The target was molybdopterin synthase catalytic subunit 1 from Actinomycetes.

Target sequence: MSEHAGEQAAASGQVRLADIRETPLSVDEVLAAVSEAAVGGVTLFVGTVRDHDSDRSVTALDYSAHPTALDRLRGVLDAVARRHPGVVLAAVHRVGRLEIGEAAVVVAAAAAHRGQAFDASRELIDDLKASVPIWKHQLFSDGTEEWVGTP

Starting minibinder sequence: MKLTEEVVKEAIELIEKLSTLTSNERWYQLVAFKDSKGNDKLLVFIYDSDDDGDYYVVAIYDVKTKKLKRIR

The predicted pose of the binder on its target:
């Protein structure tokens, strides 16, 4: 029997982790950042580098970030948290050269209810893609490079 | 259930085998839930980060049996 769920759920959302790193990301770290709020529901996003079927094999993706990217990332997380009371958020993005199989981004949202966590995570992912200036380019096995999108 | 990196990696590898995606960056979403019988499950999605489209594969992963069943 829930006695105080309404009061706890009315609290503003929280950002527990927001970072951009040049080192490998940890899914467990991101999950731990939201773990105490994950009683009702947790959703996790992981973005990974994969090869594709083209005339050349992709060997890596190189991610670069504008100097303002971390401030922009934090701003996006804060805005989503304000729109979603009771949600706990964590997000980390990796920059630099990533090999096939490595995670470029890990995002978690936790809430008392699965729907809250899901809704917040979808908004967060959309806003991160739209607002945080991180670009990537492909590195091919023959040593050539191509940009994906515009810096 | 307690979602861990090991469980996440297992589910990702299985749904990746069902995918025909060709992008260099793929996104996986995992939503933990219990089914009507109380079994621990993950709803797992895969799609391109570079594509404006919707999810390409949706599946259910059973944490105990370690089996994935495509549902869309």

All structures and effects on binding described here were computed, and none has been checked by experiment.

The first mutant, E5D/E13D/E25D, shortened three binder glutamates. In the first helix, Glu5 had rested against the target's Val27 and Asp28, and Glu13 had formed a salt bridge with its Arg50. Glu25, in the first strand, had bonded to the target's Tyr63 and Lys136. The combination was predicted to be severely damaging. Both salt bridges survived, but Asp25 no longer reached Tyr63, suggesting that length mattered there as well as charge.

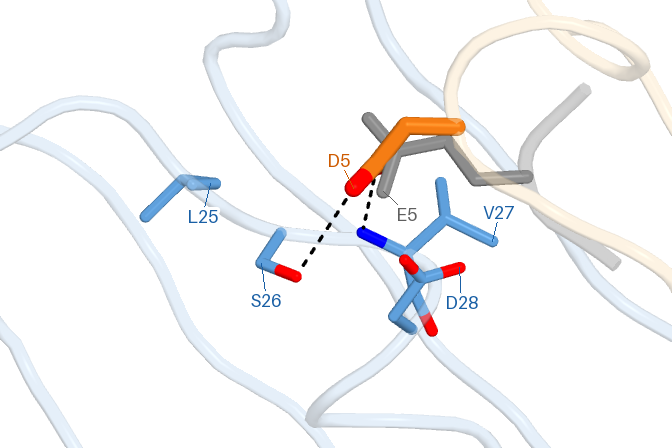
E5D beside the target's Ser26, Val27 and Asp28, with the old side chain in gray, the new one in orange and target residues in blue. In every panel, a dashed line is a polar contact in that particular model; the discussion ignores those that don't recur across predictions.

L3A/Q29A/A32M altered Leu3, which lay against the target's Leu31, and two strand residues. Gln29 had hydrogen-bonded to the target's Thr43 and touched its Phe45 and Phe118, while Ala32 had paired with the backbone of its Val42. This mutant came out behind the starting design in the prediction. Met32 added contact with Leu31 and Val42, but probably too little to offset the alanines: Ala3 only grazed the target, and Ala29 kept just Phe45.

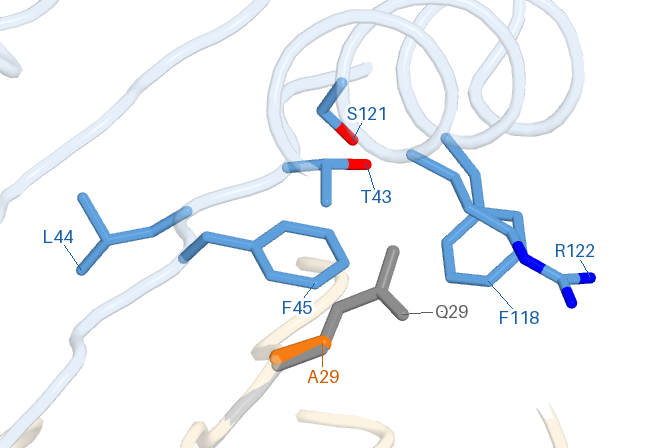
Q29A with the target's Thr43, Phe45 and Phe118.

In T22S/Y28S/A32N, the binder's Ala32 changed along with Thr22, a peripheral loop residue, and Tyr28, which had covered the target's Thr48 and hydrogen-bonded to its Arg50. The result was inferior by the score. Ser28 kept the backbone pairing with the target's Val46 but lost the ring's contacts, and the binder's Glu13 parted from Arg50. A weaker hold on that arginine may have outweighed a new bond from Ser22 to the target's His52.

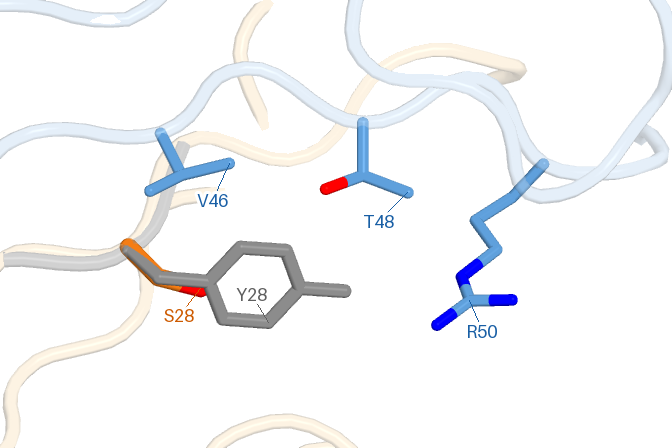
Y28S near the target's Val46, Thr48 and Arg50.

N24D/Y28F/A32Q/V57P combined mutations at Tyr28 and Ala32 with one at Val57, which had no steady target contact, and one at Asn24. This loop residue had nestled among the target's His52, Val58, Leu61 and Gln138 and bonded to the backbone of its Arg50. The mutant fell far behind in the prediction. Asp24 gained a salt bridge to the target's Lys136 but left His52, Val58 and Leu61. Phe28, lacking a hydroxyl, lost the bond to Arg50, and Gln32 lost the pairing with Val42. Any of these losses could have contributed.

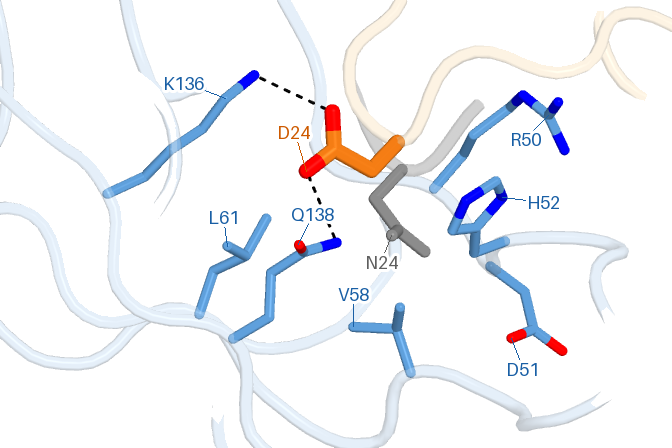
N24D among the target's Arg50, His52, Val58, Leu61, Lys136 and Gln138.

E5I/E25F/Q29L/K34E put hydrophobic side chains in place of the binder's hydrogen-bonding Glu5, Glu25 and Gln29, and reversed the charge of Lys34, which had no stable partner on the target. The predicted damage was large. Phe25 turned to the target's Gly47, Thr48 and Ala104, abandoning Tyr63 and Lys136, while Leu29 stayed by Phe45 and Phe118 without the bond to Thr43. Nonpolar contact was apparently a poor substitute for these polar interactions.

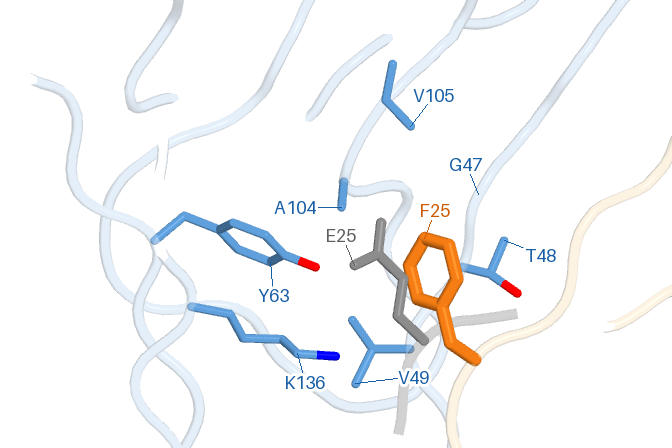
E25F with the target's Gly47, Thr48, Tyr63, Ala104 and Lys136.

E16R/N24K/Y55D replaced Asn24 along with Glu16, which had leaned on the target's Arg50, and Tyr55, which had brushed its Phe118 and Arg122. By the score, it was inferior to the starting design. Lys24 found a salt bridge with the target's Asp53 but left the site the asparagine had filled. Arg16 made no lasting contact, and the binder's Glu13 and Tyr28 both released Arg50, perhaps because positive charge had been added near it.

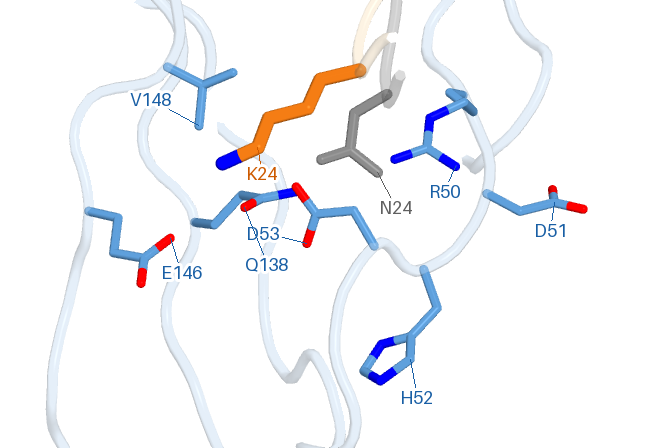
N24K near the target's Arg50, His52, Asp53, Gln138 and Val148.

E5S/V31A/A32P removed Glu5, whose charge had sat close to that of the target's Asp28. It also changed Val31, which had touched the target's Phe118, and Ala32, the backbone partner of its Val42. The combination was predicted to be advantageous. Ser5 hydrogen-bonded to Asp28 without charge repulsion, Ala31 made little contact, and Pro32 rested on Val42 in place of the backbone bond. A small, neutral partner plausibly suited Asp28, although no mutation was tested alone. This became the best design so far and the parent of the mutants that followed.

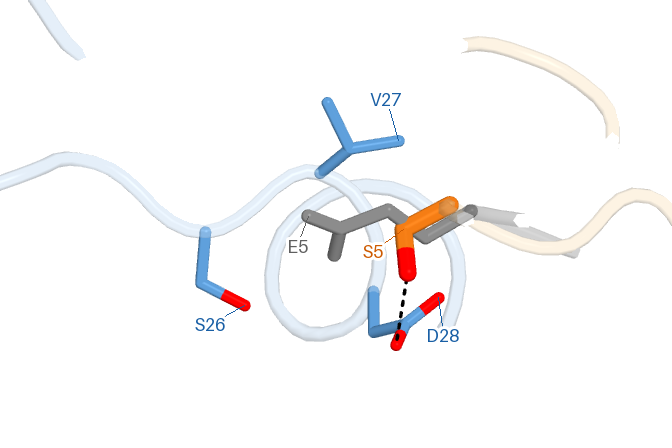
E5S beside the target's Ser26, Val27 and Asp28.

S5N/E16T/E25T/L30F changed the new Ser5, Glu16 beside the target's Arg50, and Glu25 between its Tyr63 and Lys136. It also enlarged Leu30, whose backbone had bonded to the target's Thr43 and Leu44. The mutant was far inferior to the best design so far by the score. Phe30 added contact with the target's Leu44 and Val46, but both threonines largely disengaged, and Asn5 lost the serine's side-chain bond to Asp28. Losing Glu25 was a likely cost.

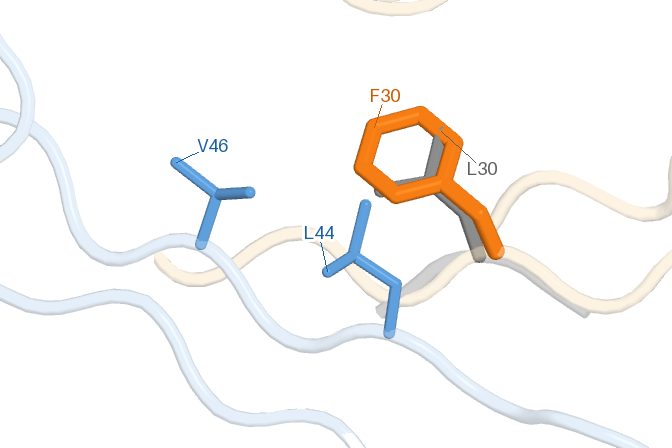
L30F against the target's Leu44 and Val46.

V8Y/E13A/Q29M replaced Val8, a helix residue touching the target's Leu44, together with Glu13 and Gln29, the partners of its Arg50 and Thr43. The prediction placed it far behind. Tyr8 and Met29 each touched more of the target, but the binder shifted, its Leu3 and Ser5 lost contacts, and the polar bonds from positions 13 and 29 disappeared. The bulky tyrosine may have pushed the helix out of place.

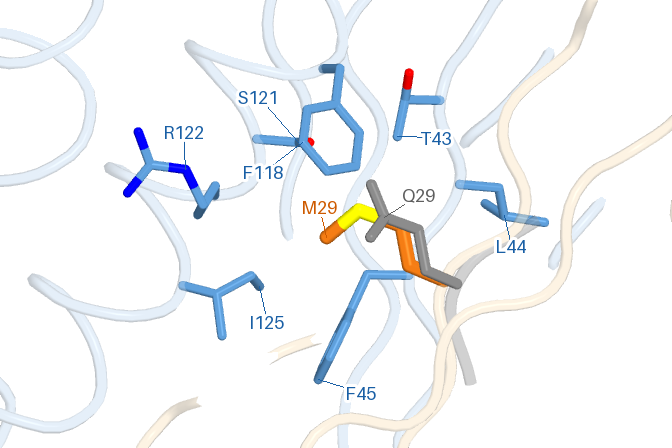
Q29M among the target's Thr43, Phe45, Phe118 and Ser121.

E25K/R26E/Y28F/F33E reversed the charges of Glu25 and of Arg26, which had paired with the target's Thr48, lain along its Arg50 and bonded to the backbone of its Asp51. It also removed the hydroxyl of Tyr28 and replaced Phe33, a neighbor of the target's Arg114. These mutations were predicted to be highly damaging, and no reliable binding arrangement emerged. Placing a lysine opposite the target's Lys136 was one plausible cause, though there were no dependable contacts to confirm it.

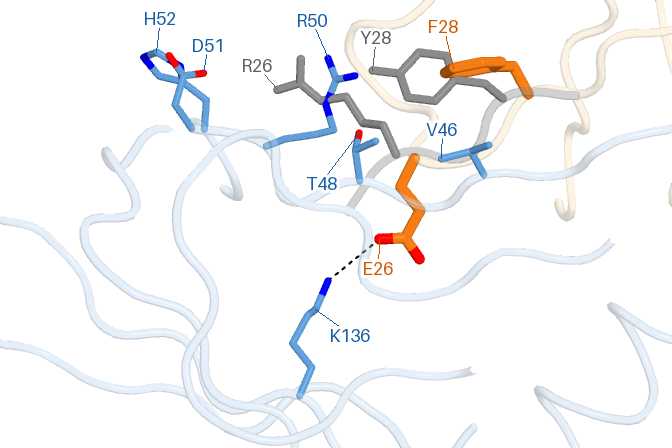
R26E and Y28F with the target's Val46, Thr48, Arg50 and Asp51.

E16Q/E25Q/R26Y neutralized the binder's Glu16 and Arg26, both beside the target's Arg50, and Glu25, the partner of its Lys136. This mutant also came out well behind in the prediction. Gln25 touched Lys136 but formed neither the salt bridge nor the bond to Tyr63, and Tyr26 kept only the backbone pairing with Thr48. The binder's Asn24 lost contacts too, suggesting that this stretch worked as a unit.

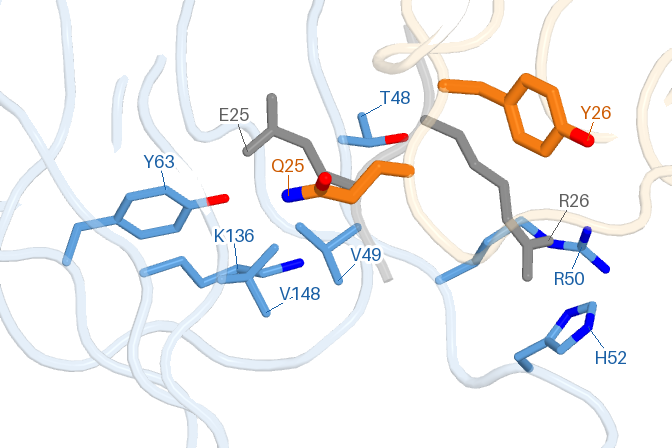
R26Y and E25Q near the target's Thr48, Arg50, Tyr63 and Lys136.

L3Q/E25G/Y28F/D54V changed Leu3, Glu25 and Tyr28, the respective partners of the target's Leu31, Lys136 and Thr48, along with Asp54, a loop residue without steady contacts. It was greatly inferior by the score, and its placement on the target was uncertain. Glycine would have removed the salt bridge and might have loosened the strand, but the cause could not be isolated.

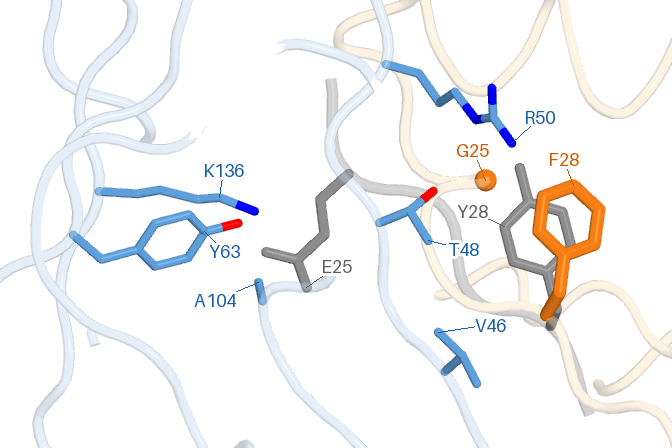
Y28F and E25G, overlaid on the earlier design's pose, with the target's Thr48, Arg50, Tyr63 and Lys136.

I12L/R26E/F33P altered Ile12, which had touched the target's Val46, as well as Arg26 and Phe33, which had lain against its Arg50 and Arg114. Severe damage was predicted, again without a trustworthy model of the complex. A glutamate near Arg50 might have seemed attractive, yet both mutants carrying R26E fared badly. Here the proline could also have disturbed the strand.

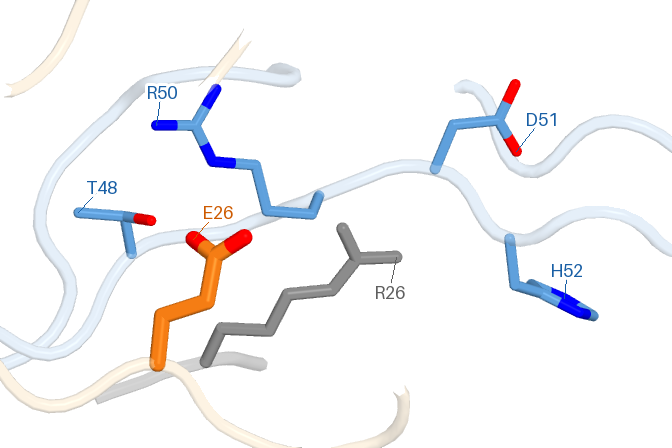
R26E, overlaid on the earlier design's pose, beside the target's Thr48, Arg50 and Asp51.

S5N/E25A/L30Q/S49L changed the binder's Ser5, Glu25 and Leu30 again, together with Ser49, whose backbone had bonded to the target's Lys129. In the prediction it trailed the best design so far by a wide margin. Ala25 and Leu49 made almost no contact, Gln30 lost the backbone bond to the target's Thr43, and Asn5 kept only a backbone bond to its Asp28. Losses spread along the interface probably added up.

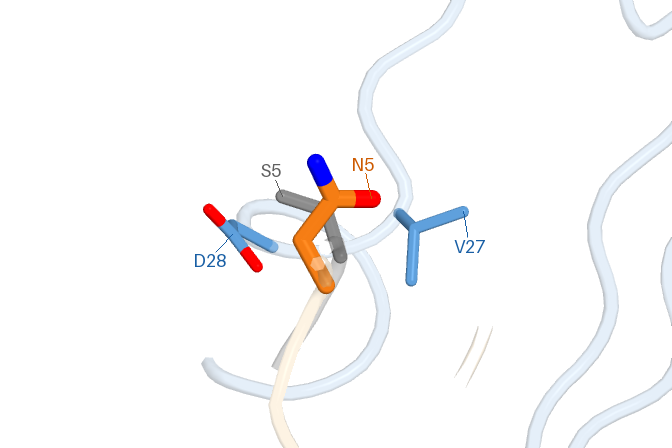
S5N beside the target's Val27 and Asp28.

S5H/R26D/Q29M/F45Y replaced Ser5, Arg26 and Gln29, the partners of the target's Asp28, Arg50 and Thr43. It also added a hydroxyl to the binder's Phe45, which had touched the target's Phe118. The mutant was far inferior by the score. Asp26 did form a salt bridge with Arg50, and Tyr45 stayed on Phe118, but hydrogen bonds to Thr43 and the Asp51 backbone were lost. The new charge pair apparently could not compensate.

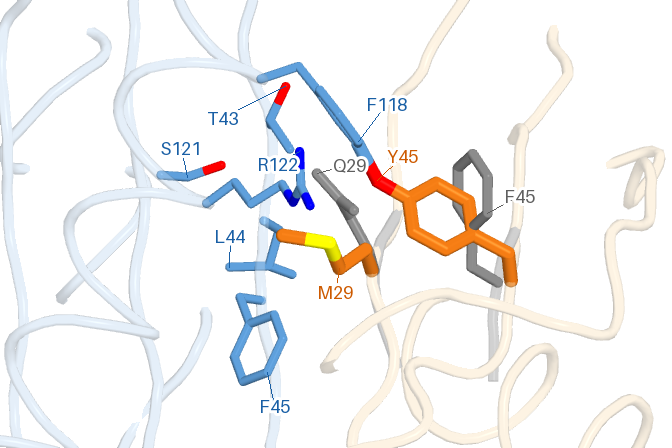
Q29M and F45Y with the target's Thr43, Phe45 and Phe118.

S23G/W27F/L30F/G53W changed Ser23, which had only skimmed the target, and Trp27, which had spanned the target's Phe45, Gly47, Val105, Ile125 and Lys129. It also enlarged Leu30, paired with the target's Leu44, and Gly53, a loop residue with no steady contact. This mutant came out ahead in the prediction and was kept. Phe27 retained only Phe45 and Gly47, but Trp53 settled against the target's Phe45, Arg122, Ile125 and Asp126, hydrogen-bonding to the last. Phe30 added side-chain contact with Leu44. The smaller ring at position 27 may have made room for the new tryptophan, although the individual contributions were not separated.

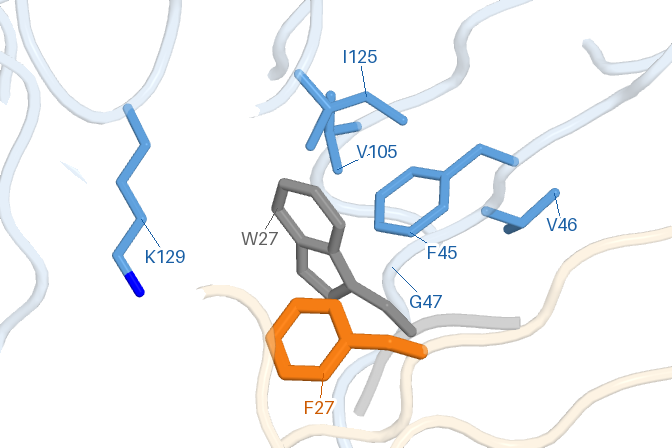
W27F with the target's Phe45, Gly47, Val105, Ile125 and Lys129.

That mutant was the best design overall. It carried E5S/S23G/W27F/L30F/V31A/A32P/G53W, had a confidently modeled interface, and was superior to the starting design by the score.

Final sequence: MKLTSEVVKEAIELIEKLSTLTGNERFYQFAPFKDSKGNDKLLVFIYDSDDDWDYYVVAIYDVKTKKLKRIR

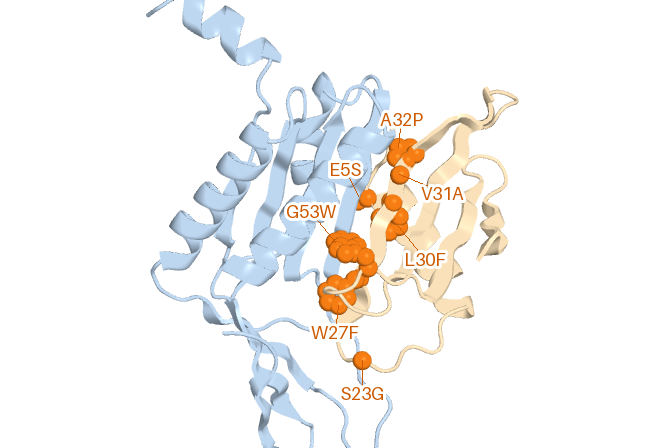
The final complex, with the target in pale blue, the binder in pale orange and side chains that differ from the start as orange spheres.

Taken together, the predictions favored a binder strand paired with the target's backbone from Leu44 to Arg50. On the binder, they favored asparagine at position 24 beside the target's Gln138, glutamate at 25 to reach its Tyr63 and Lys136, arginine at 26 along its Arg50, tyrosine at 28 over its Thr48, and glutamine at 29 for its Thr43. Every mutant that altered one of these fell behind, though always with other mutations present. The best combination also had a small, neutral hydrogen-bonding residue at position 5 for the target's Asp28, proline at 32 against its Val42, and aromatic rings at 27, 30 and 53 covering its Leu44, Phe45 and Ile125. The predictions argued against shortening or neutralizing the binder's Glu25, acidifying position 26, and trading the strand's hydrogen bonds for hydrophobic contact or a new salt bridge.